User: What chemical problem does this site on dihydroneopterin aldolase from Candidatus Bathyarchaeota pose for a minibinder?

Target sequence: MGRIDPAKKYFDPSITDRERAIFEGGITLGAIYHQFVGIPITKNKKLAKILEKVITETMKIQPYKTDVKVRINLKKLKKSGKTPYSYETLKGEHLDVKVKTSYGKAKAILRMRYIPKLNYTLMYVEKVTPKKP

Starting binder: GKHYSSFQIKYAAVGVLAMASGDIRMLGKAGMPKKYLDVLEKKVKENPNLNLTPEEAAKLFKEFAKELAELD

Predicted complex (target, then binder):
């Protein structure tokens, strides 16, 4: 079932459903990074699960998102239970995110994850359907 | 719907983490504006919850974000 999209008239009329699905997923990846990188964290699985849920719920209510999955990788953090002065900050390398979007008949899967060979947290389009006409 | 700034979202999340950890000093480590710090310190002191589930945390996050937005 199609939804009325009152914003569509502001987009270049040549923009396809595929391009819109990709664009909307990119917004979500950028929002996760911008809004949460820099907060204090420790190597604590309970707190990580809480943060994963908070990020997921914040993002999954946005339009065109059909799924948002967030994992926080704690492997590079120091052991929990240190003094209050041992808090670290959330960085892109700690985030492993998968976002699925749908616009019209198009669907996209986007990722944000650390790529060891690049030494970089990459945001990228993993898959988009249908294939180009 | 409600529109929250990136700072309101960020610091509401820190507030929930501080409540769940039982460590109010976590709020000071985030470097938030004093107006946000004052509100969140009060909430954490009044309702510490070391057994906070992720589902309860998501609900509290929305409440904290709303409270911070009311300051702006």
């Amino acid at each position: 079932m199609g939804r009325i999209d009152p914003a569509k008239k502001y987009f270049d009329p040549s923009i396809t459903d595929r391009e819109r699905a990709i664009f909307e997923g990119g917004i979500t990846l950028g929002a996760i990074y911008h809004q949460f990188v820099g907060i204090p964290i420790t190597k604590n699985k309970k707190l990580a699960k809480i943060l994963e849920k908070v990020i997921t719920e914040t993002m999954k209510i946005q339009p065109y998102k059909t799924d948002v999955k967030v994992r926080i990788n704690l492997k590079k953090l120091k052991k929990s239970g240190k003094t209050p002065y041992s808090y670290e900050t959330l960085k892109g390398e700690h985030l492993d995110v998968k976002v699925k979007t749908s616009y019209g008949k198009a669907k996209a899967i986007l990722r944000m994850r650390y790529i060891p060979k690049l030494n970089y947290t990459l945001m990228y389009v993993e898959k988009v359907t249908p294939k180009k006409p | 719907g409600k529109h929250y700034s990136s700072f309101q979202i960020k610091y509401a999340a820190v507030g929930v983490l501080a409540m769940a950890s039982g460590d109010i000093r976590m709020l000071g480590k985030a470097g938030m504006p004093k107006k946000y710090l004052d509100v969140l310190e009060k909430k954490v002191k009044e309702n510490p919850n070391l057994n906070l589930t992720p589902e309860e945390a998501a609900k509290l996050f929305k409440e904290f974000a709303k409270e911070l937005a009311e300051l702006d």

Advisor: The binder must cover a greasy surface bordered by charged and polar groups. Target F36, I39, P40, L47, I50 and V54 offer hydrophobic contact, with Q35, K46, K53, E57 and Y87 around them. All structures and binding effects here are predicted by computation, not measured. Each round edits the template, the best design so far.

User: What happens with A20->Q and M26->Q?

Advisor: The pair underperforms badly in silico and is dropped. In helix 1, A20 only grazes target K46, L47 and I50, whereas Q20 presses against them. In helix 2, Q26 keeps methionine's contacts with target P40 and Y87 and adds a hydrogen bond to the P40 backbone. However, binder L17 and S21 lose their hydrophobic partners, perhaps because Q20 crowds them.

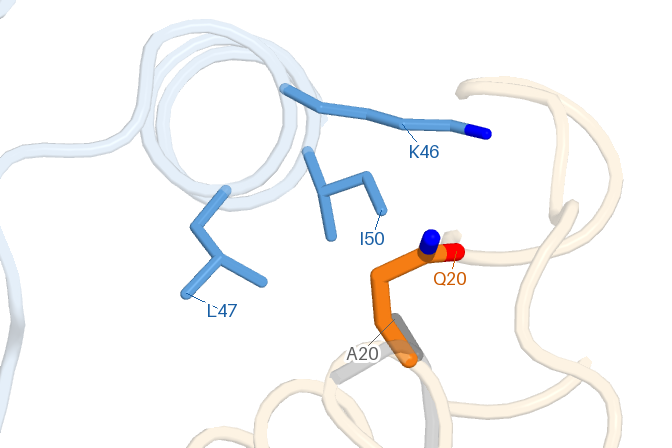
A20->Q beside target K46, L47 and I50, with the old side chain gray, the new one orange and the target blue. Here and below, any dashes link polar atoms that lie close in one sampled model; the text goes by what most predictions agree on, which may be fewer bonds.

User: And K29->A with F61->N?

Advisor: This is expected to be a stronger binder and becomes the template. Shortening residue 29 in helix 2 trades target Y85 for P40 while keeping Y87. In helix 4, N61 meets target V54, as the phenylalanine did. Smaller side chains may let the helices settle better, though neither edit can be credited alone.

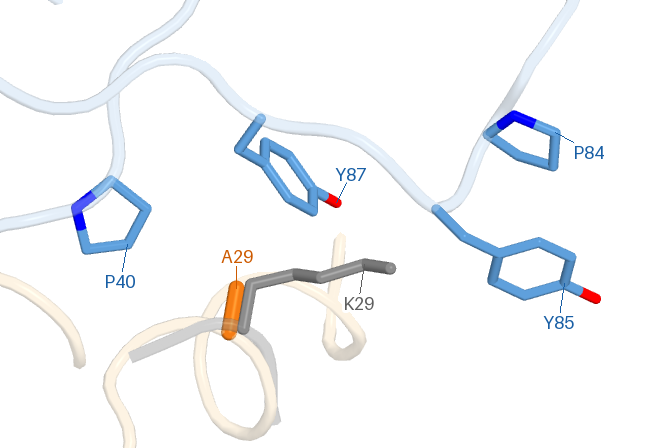
K29->A near target P40, P84, Y85 and Y87.

User: How about V14->A and A20->S?

Advisor: They underperform in silico, so both are discarded. V14 in helix 1 rests against target I39 and P40, but alanine scarcely reaches I39, and binder K10 loses I39 too. S20 stays as marginal as A20, making lost hydrophobic cover the likelier cause.

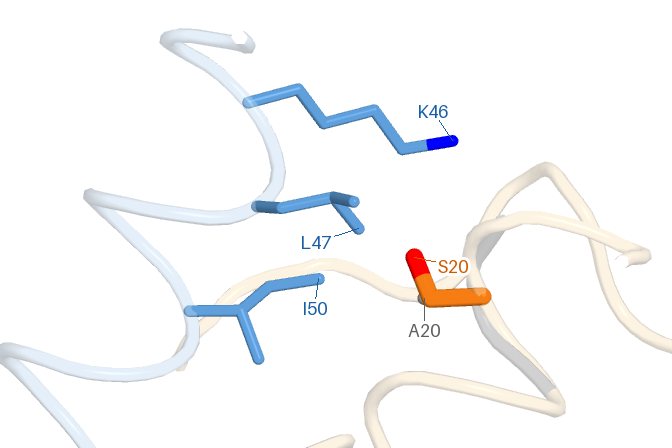
A20->S near target K46, L47 and I50.

User: What do I9->R and R25->K do?

Advisor: Predicted binding is about level, and the template stands. I9 in helix 1 touches target F36 and T58; arginine gives up F36 but hydrogen-bonds to T58, possibly an even trade. Residue 25 in helix 2 stays positive and shifts from target Y85 to P84.

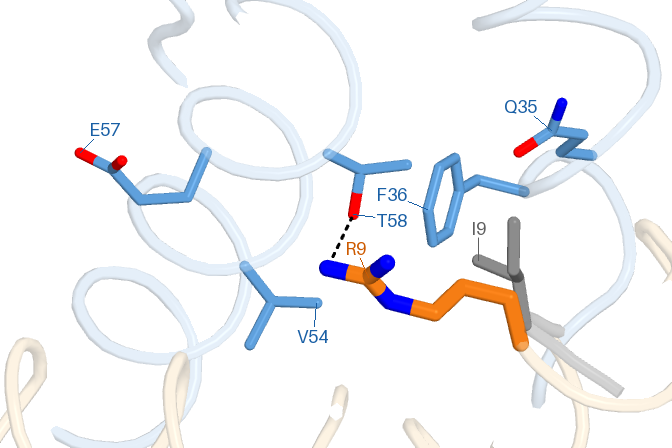
I9->R among target Q35, F36, V54, E57 and T58.

User: And K10->I with A29->H?

Advisor: A much weaker binder is expected, and neither is kept. K10 in helix 1 lies against target Q35 and I39, while I10 meets Q35 and F36, which binder I9 loses. H29 leaves target P40 and Y87 for I39 and a hydrogen bond to the Q35 backbone. That new bond apparently cannot repay the rearrangement.

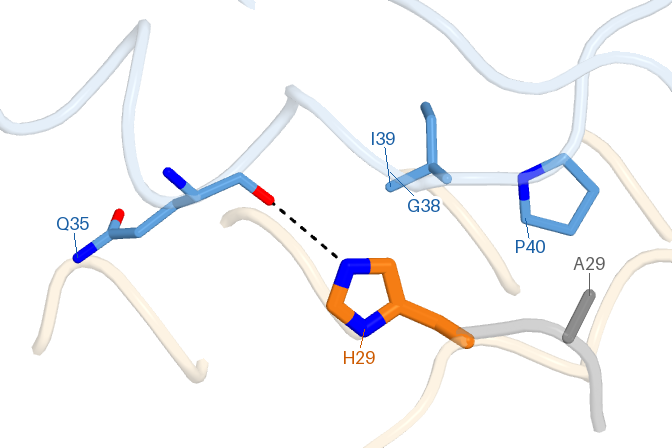
A29->H near target Q35, G38, I39 and P40, with the old binder overlaid on the new pose.

User: What about Y4->L and N51->E?

Advisor: In silico they roughly tie with the template, which stays. Both sit in loops. Y4 touches target I61 and bonds through its backbone to Q35, whereas L4 has no lasting contact. E51 turns a glancing contact with target K46 into a salt bridge, so gain and loss may cancel.

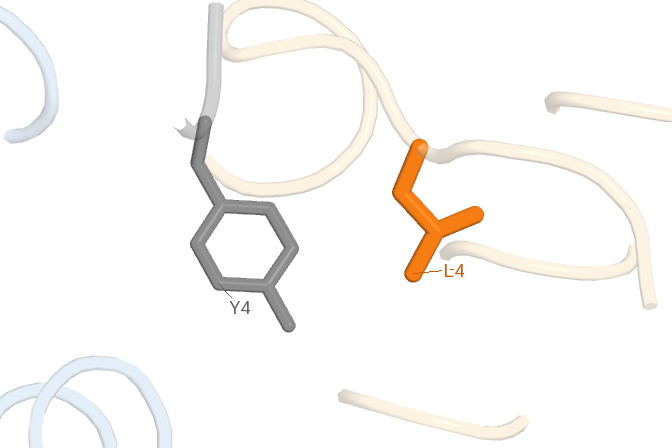
Y4->L with the old binder overlaid on the new pose and no target residue near enough to draw.

User: How do K10->P and A20->N fare?

Advisor: They underperform severely in silico and are set aside. No reliable binding position emerges to compare with K10's contacts at target Q35 and I39 or A20's near L47. Proline lacks a backbone NH and may disrupt helix 1.

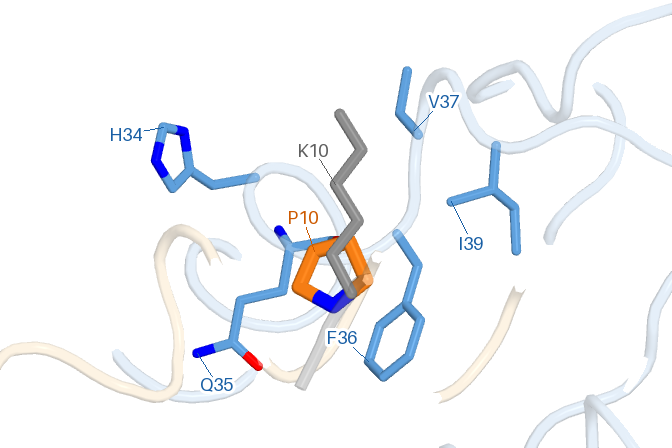
K10->P overlaid on the earlier pose, near target H34, Q35, F36, V37 and I39.

User: And K10->L with A57->R?

Advisor: This variant is expected to bind far more weakly and is dropped. The binder sits differently, with L10 leaving target Q35 for L47 and I50 while retaining I39. A57 in helix 4 nestles against target I50, but R57 finds no steady partner, perhaps being too large and charged for that spot.

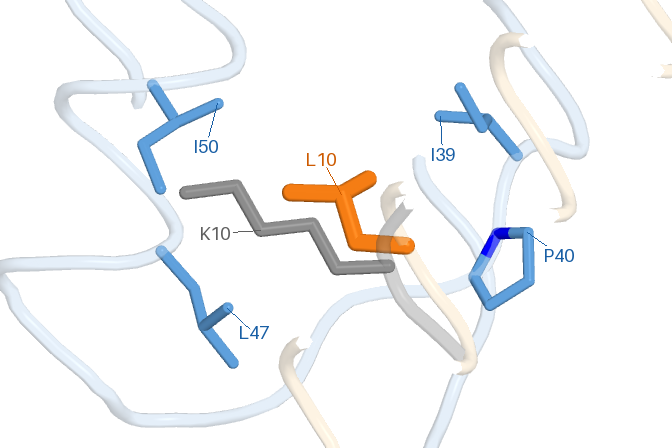
K10->L near target I39, P40, L47 and I50, with the old binder overlaid on the new pose.

User: What comes of L50->W and N51->E?

Advisor: The template outperforms them by a wide margin in silico and stays. Both original loop residues only brush target K46, and the variant has no dependable placement. Since E51 was tolerated alongside L4, suspicion falls on the bulky tryptophan.

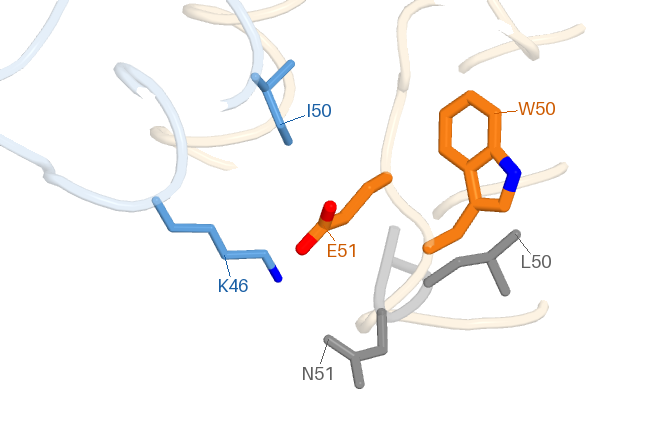
L50->W and N51->E overlaid on the earlier pose, near target K46 and I50.

User: And K10->R with R25->K?

Advisor: Together they outperform the template in silico and replace it. R10 keeps lysine's contacts with target Q35 and I39 and adds hydrogen bonds to the backbone of H34, Q35 and V37. Its guanidinium group is well suited to donating to several carbonyls. K25 leaves target Y85 and only skims P84 and Y87, while binder D23 regains close contact with Y87. R10 is the likelier contributor, though it is not tested alone.

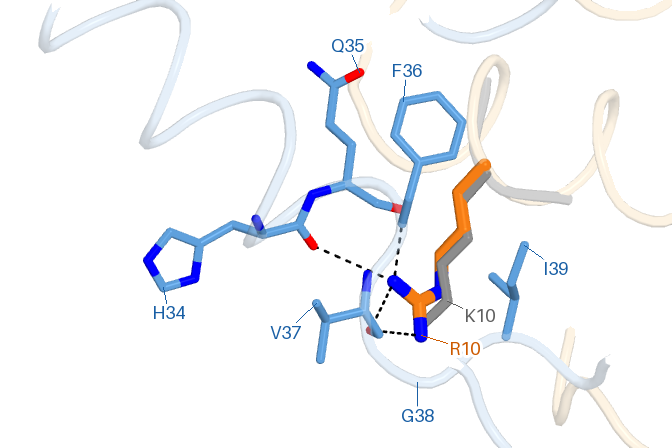
K10->R beside target H34, Q35, F36, V37, G38 and I39.

User: What about S21->P and L52->K?

Advisor: Expected binding is much weaker, so neither carries forward. S21 in helix 1 touches target L47, and loop residue L52 lies lightly against K46 and I50. The variant cannot be placed with confidence. Proline may distort the helix, or lysine may repel target K46.

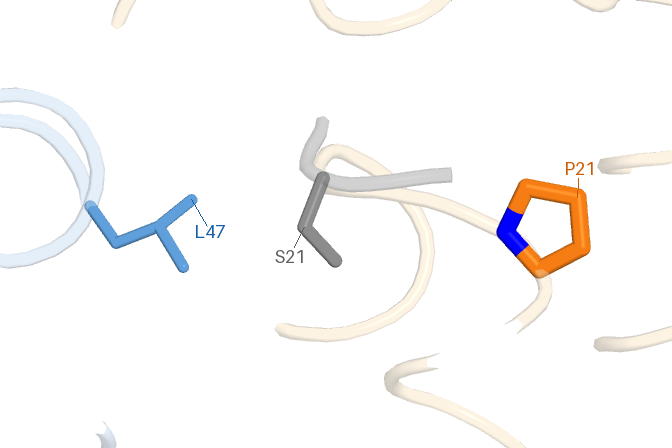
S21->P overlaid on the earlier pose, near target L47.

User: And S21->I with D23->M?

Advisor: These underperform heavily in silico and are discarded. No trustworthy complex is predicted. Methionine cannot reproduce the hydrogen bond from loop residue D23 to target Y87, and isoleucine may crowd target L47 where serine fits.

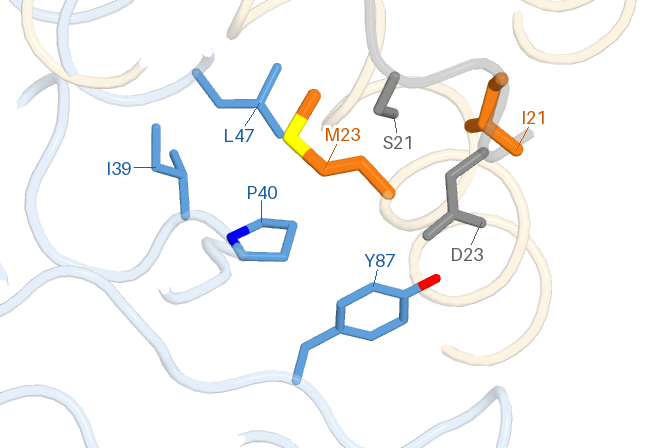
D23->M and S21->I overlaid on the earlier pose, near target I39, P40, L47 and Y87.

User: How do L17->F and A30->F turn out?

Advisor: A far weaker binder is expected, and the template holds. In helix 1, F17 keeps leucine's contact with target L47 but exchanges I50 for I41. In helix 2, F30 spreads beyond target P40 to G38 and I39. Meanwhile, binder R10 loses I39 and A29 loses P40, suggesting that the rings displace their neighbours.

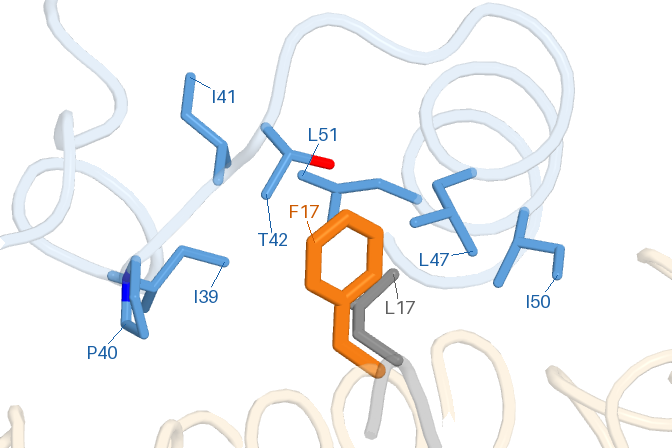
L17->F among target I39, P40, I41, T42, L47, I50 and L51.

User: And I9->R with R10->F?

Advisor: The combination underperforms in silico and is not kept. R9 again trades target F36 for a hydrogen bond to T58, and also touches Q35. F10 covers target F36, G38 and I39 but cannot make arginine's backbone bonds, and binder A13 loses F36. R9 was tolerated earlier, so the missing bonds are the likelier cost.

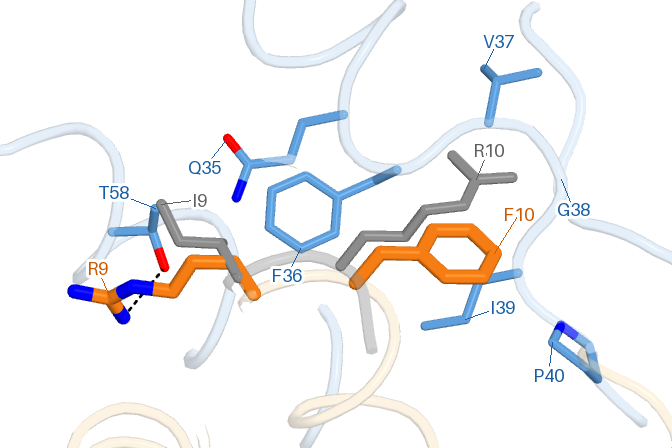
R10->F and I9->R near target Q35, F36, V37, G38, I39, P40 and T58.

User: What about I9->L and D23->K?

Advisor: They underperform sharply in silico and are dropped. With no credible pose, the fate of I9's contacts with target F36 and T58 is unknown. Leucine is a mild change, so reversing the charge at D23, the partner of target Y87, seems more suspect.

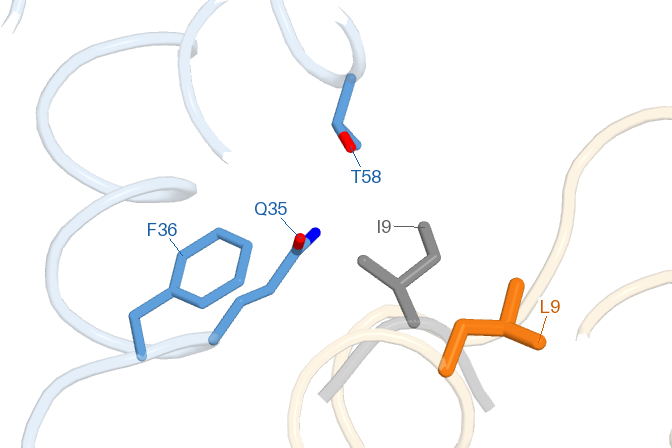
I9->L overlaid on the earlier pose, near target Q35, F36 and T58.

User: And D23->E with P54->E?

Advisor: This is expected to be a much weaker binder, and the template remains. Its position on the target is unresolved. Glutamate keeps D23's charge, but may be too long to meet target Y87. P54 in helix 4 rests against target K49, I50 and K53, and an acid might seem to suit those lysines. The contacts cannot tell which edit is responsible.

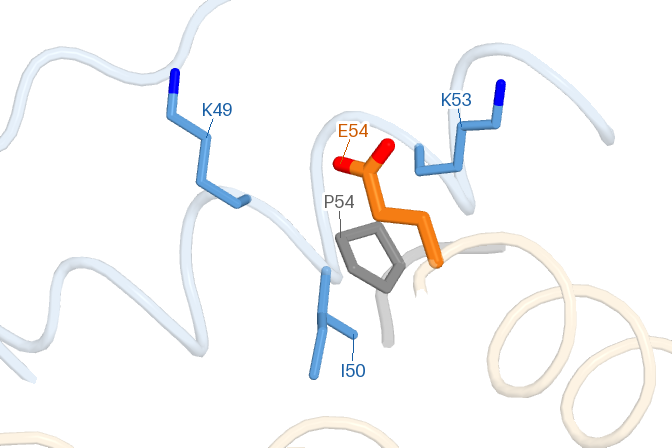
P54->E overlaid on the earlier pose, near target K49, I50 and K53.

User: Which design is best overall?

Advisor: The one carrying K10->R, R25->K, K29->A and F61->N. It outperforms the starting binder in silico, with a confidently predicted interface in which N61 also hydrogen-bonds to target T58.

Final binder: GKHYSSFQIRYAAVGVLAMASGDIKMLGAAGMPKKYLDVLEKKVKENPNLNLTPEEAAKLNKEFAKELAELD

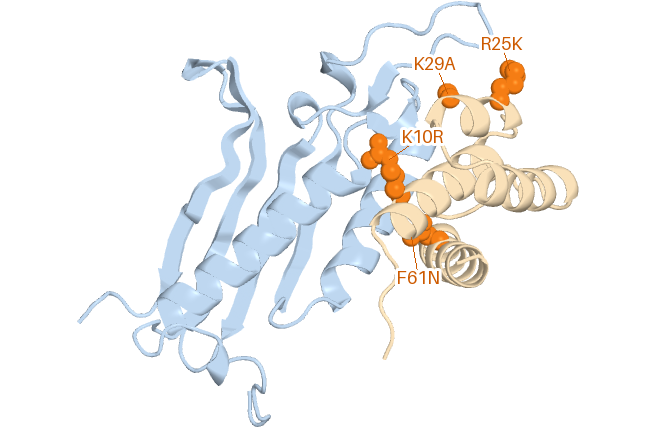
The final complex, with the target pale blue, the binder pale orange and the changed side chains as orange spheres.

User: So what does this target want from a binder?

Advisor: The predictions favor modest hydrophobic side chains along helix 1: I9 and A13 at target F36, V14 at I39 and P40, and L17 at L47 and I50. M26 covers target P40 and Y87, while small residues at binder positions 20, 21, 29, 30 and 57 appear to allow a close fit. The favored polar anchors are R10, bonding to the backbone of target H34, Q35 and V37, and D23, bonding to Y87.

Because the edits come in pairs, individual preferences remain inferences. The predictions disfavor hydrophobic residues at binder position 10, replacing D23, shrinking V14, adding prolines to helix 1, and forcing bulky side chains into the close-fitting positions.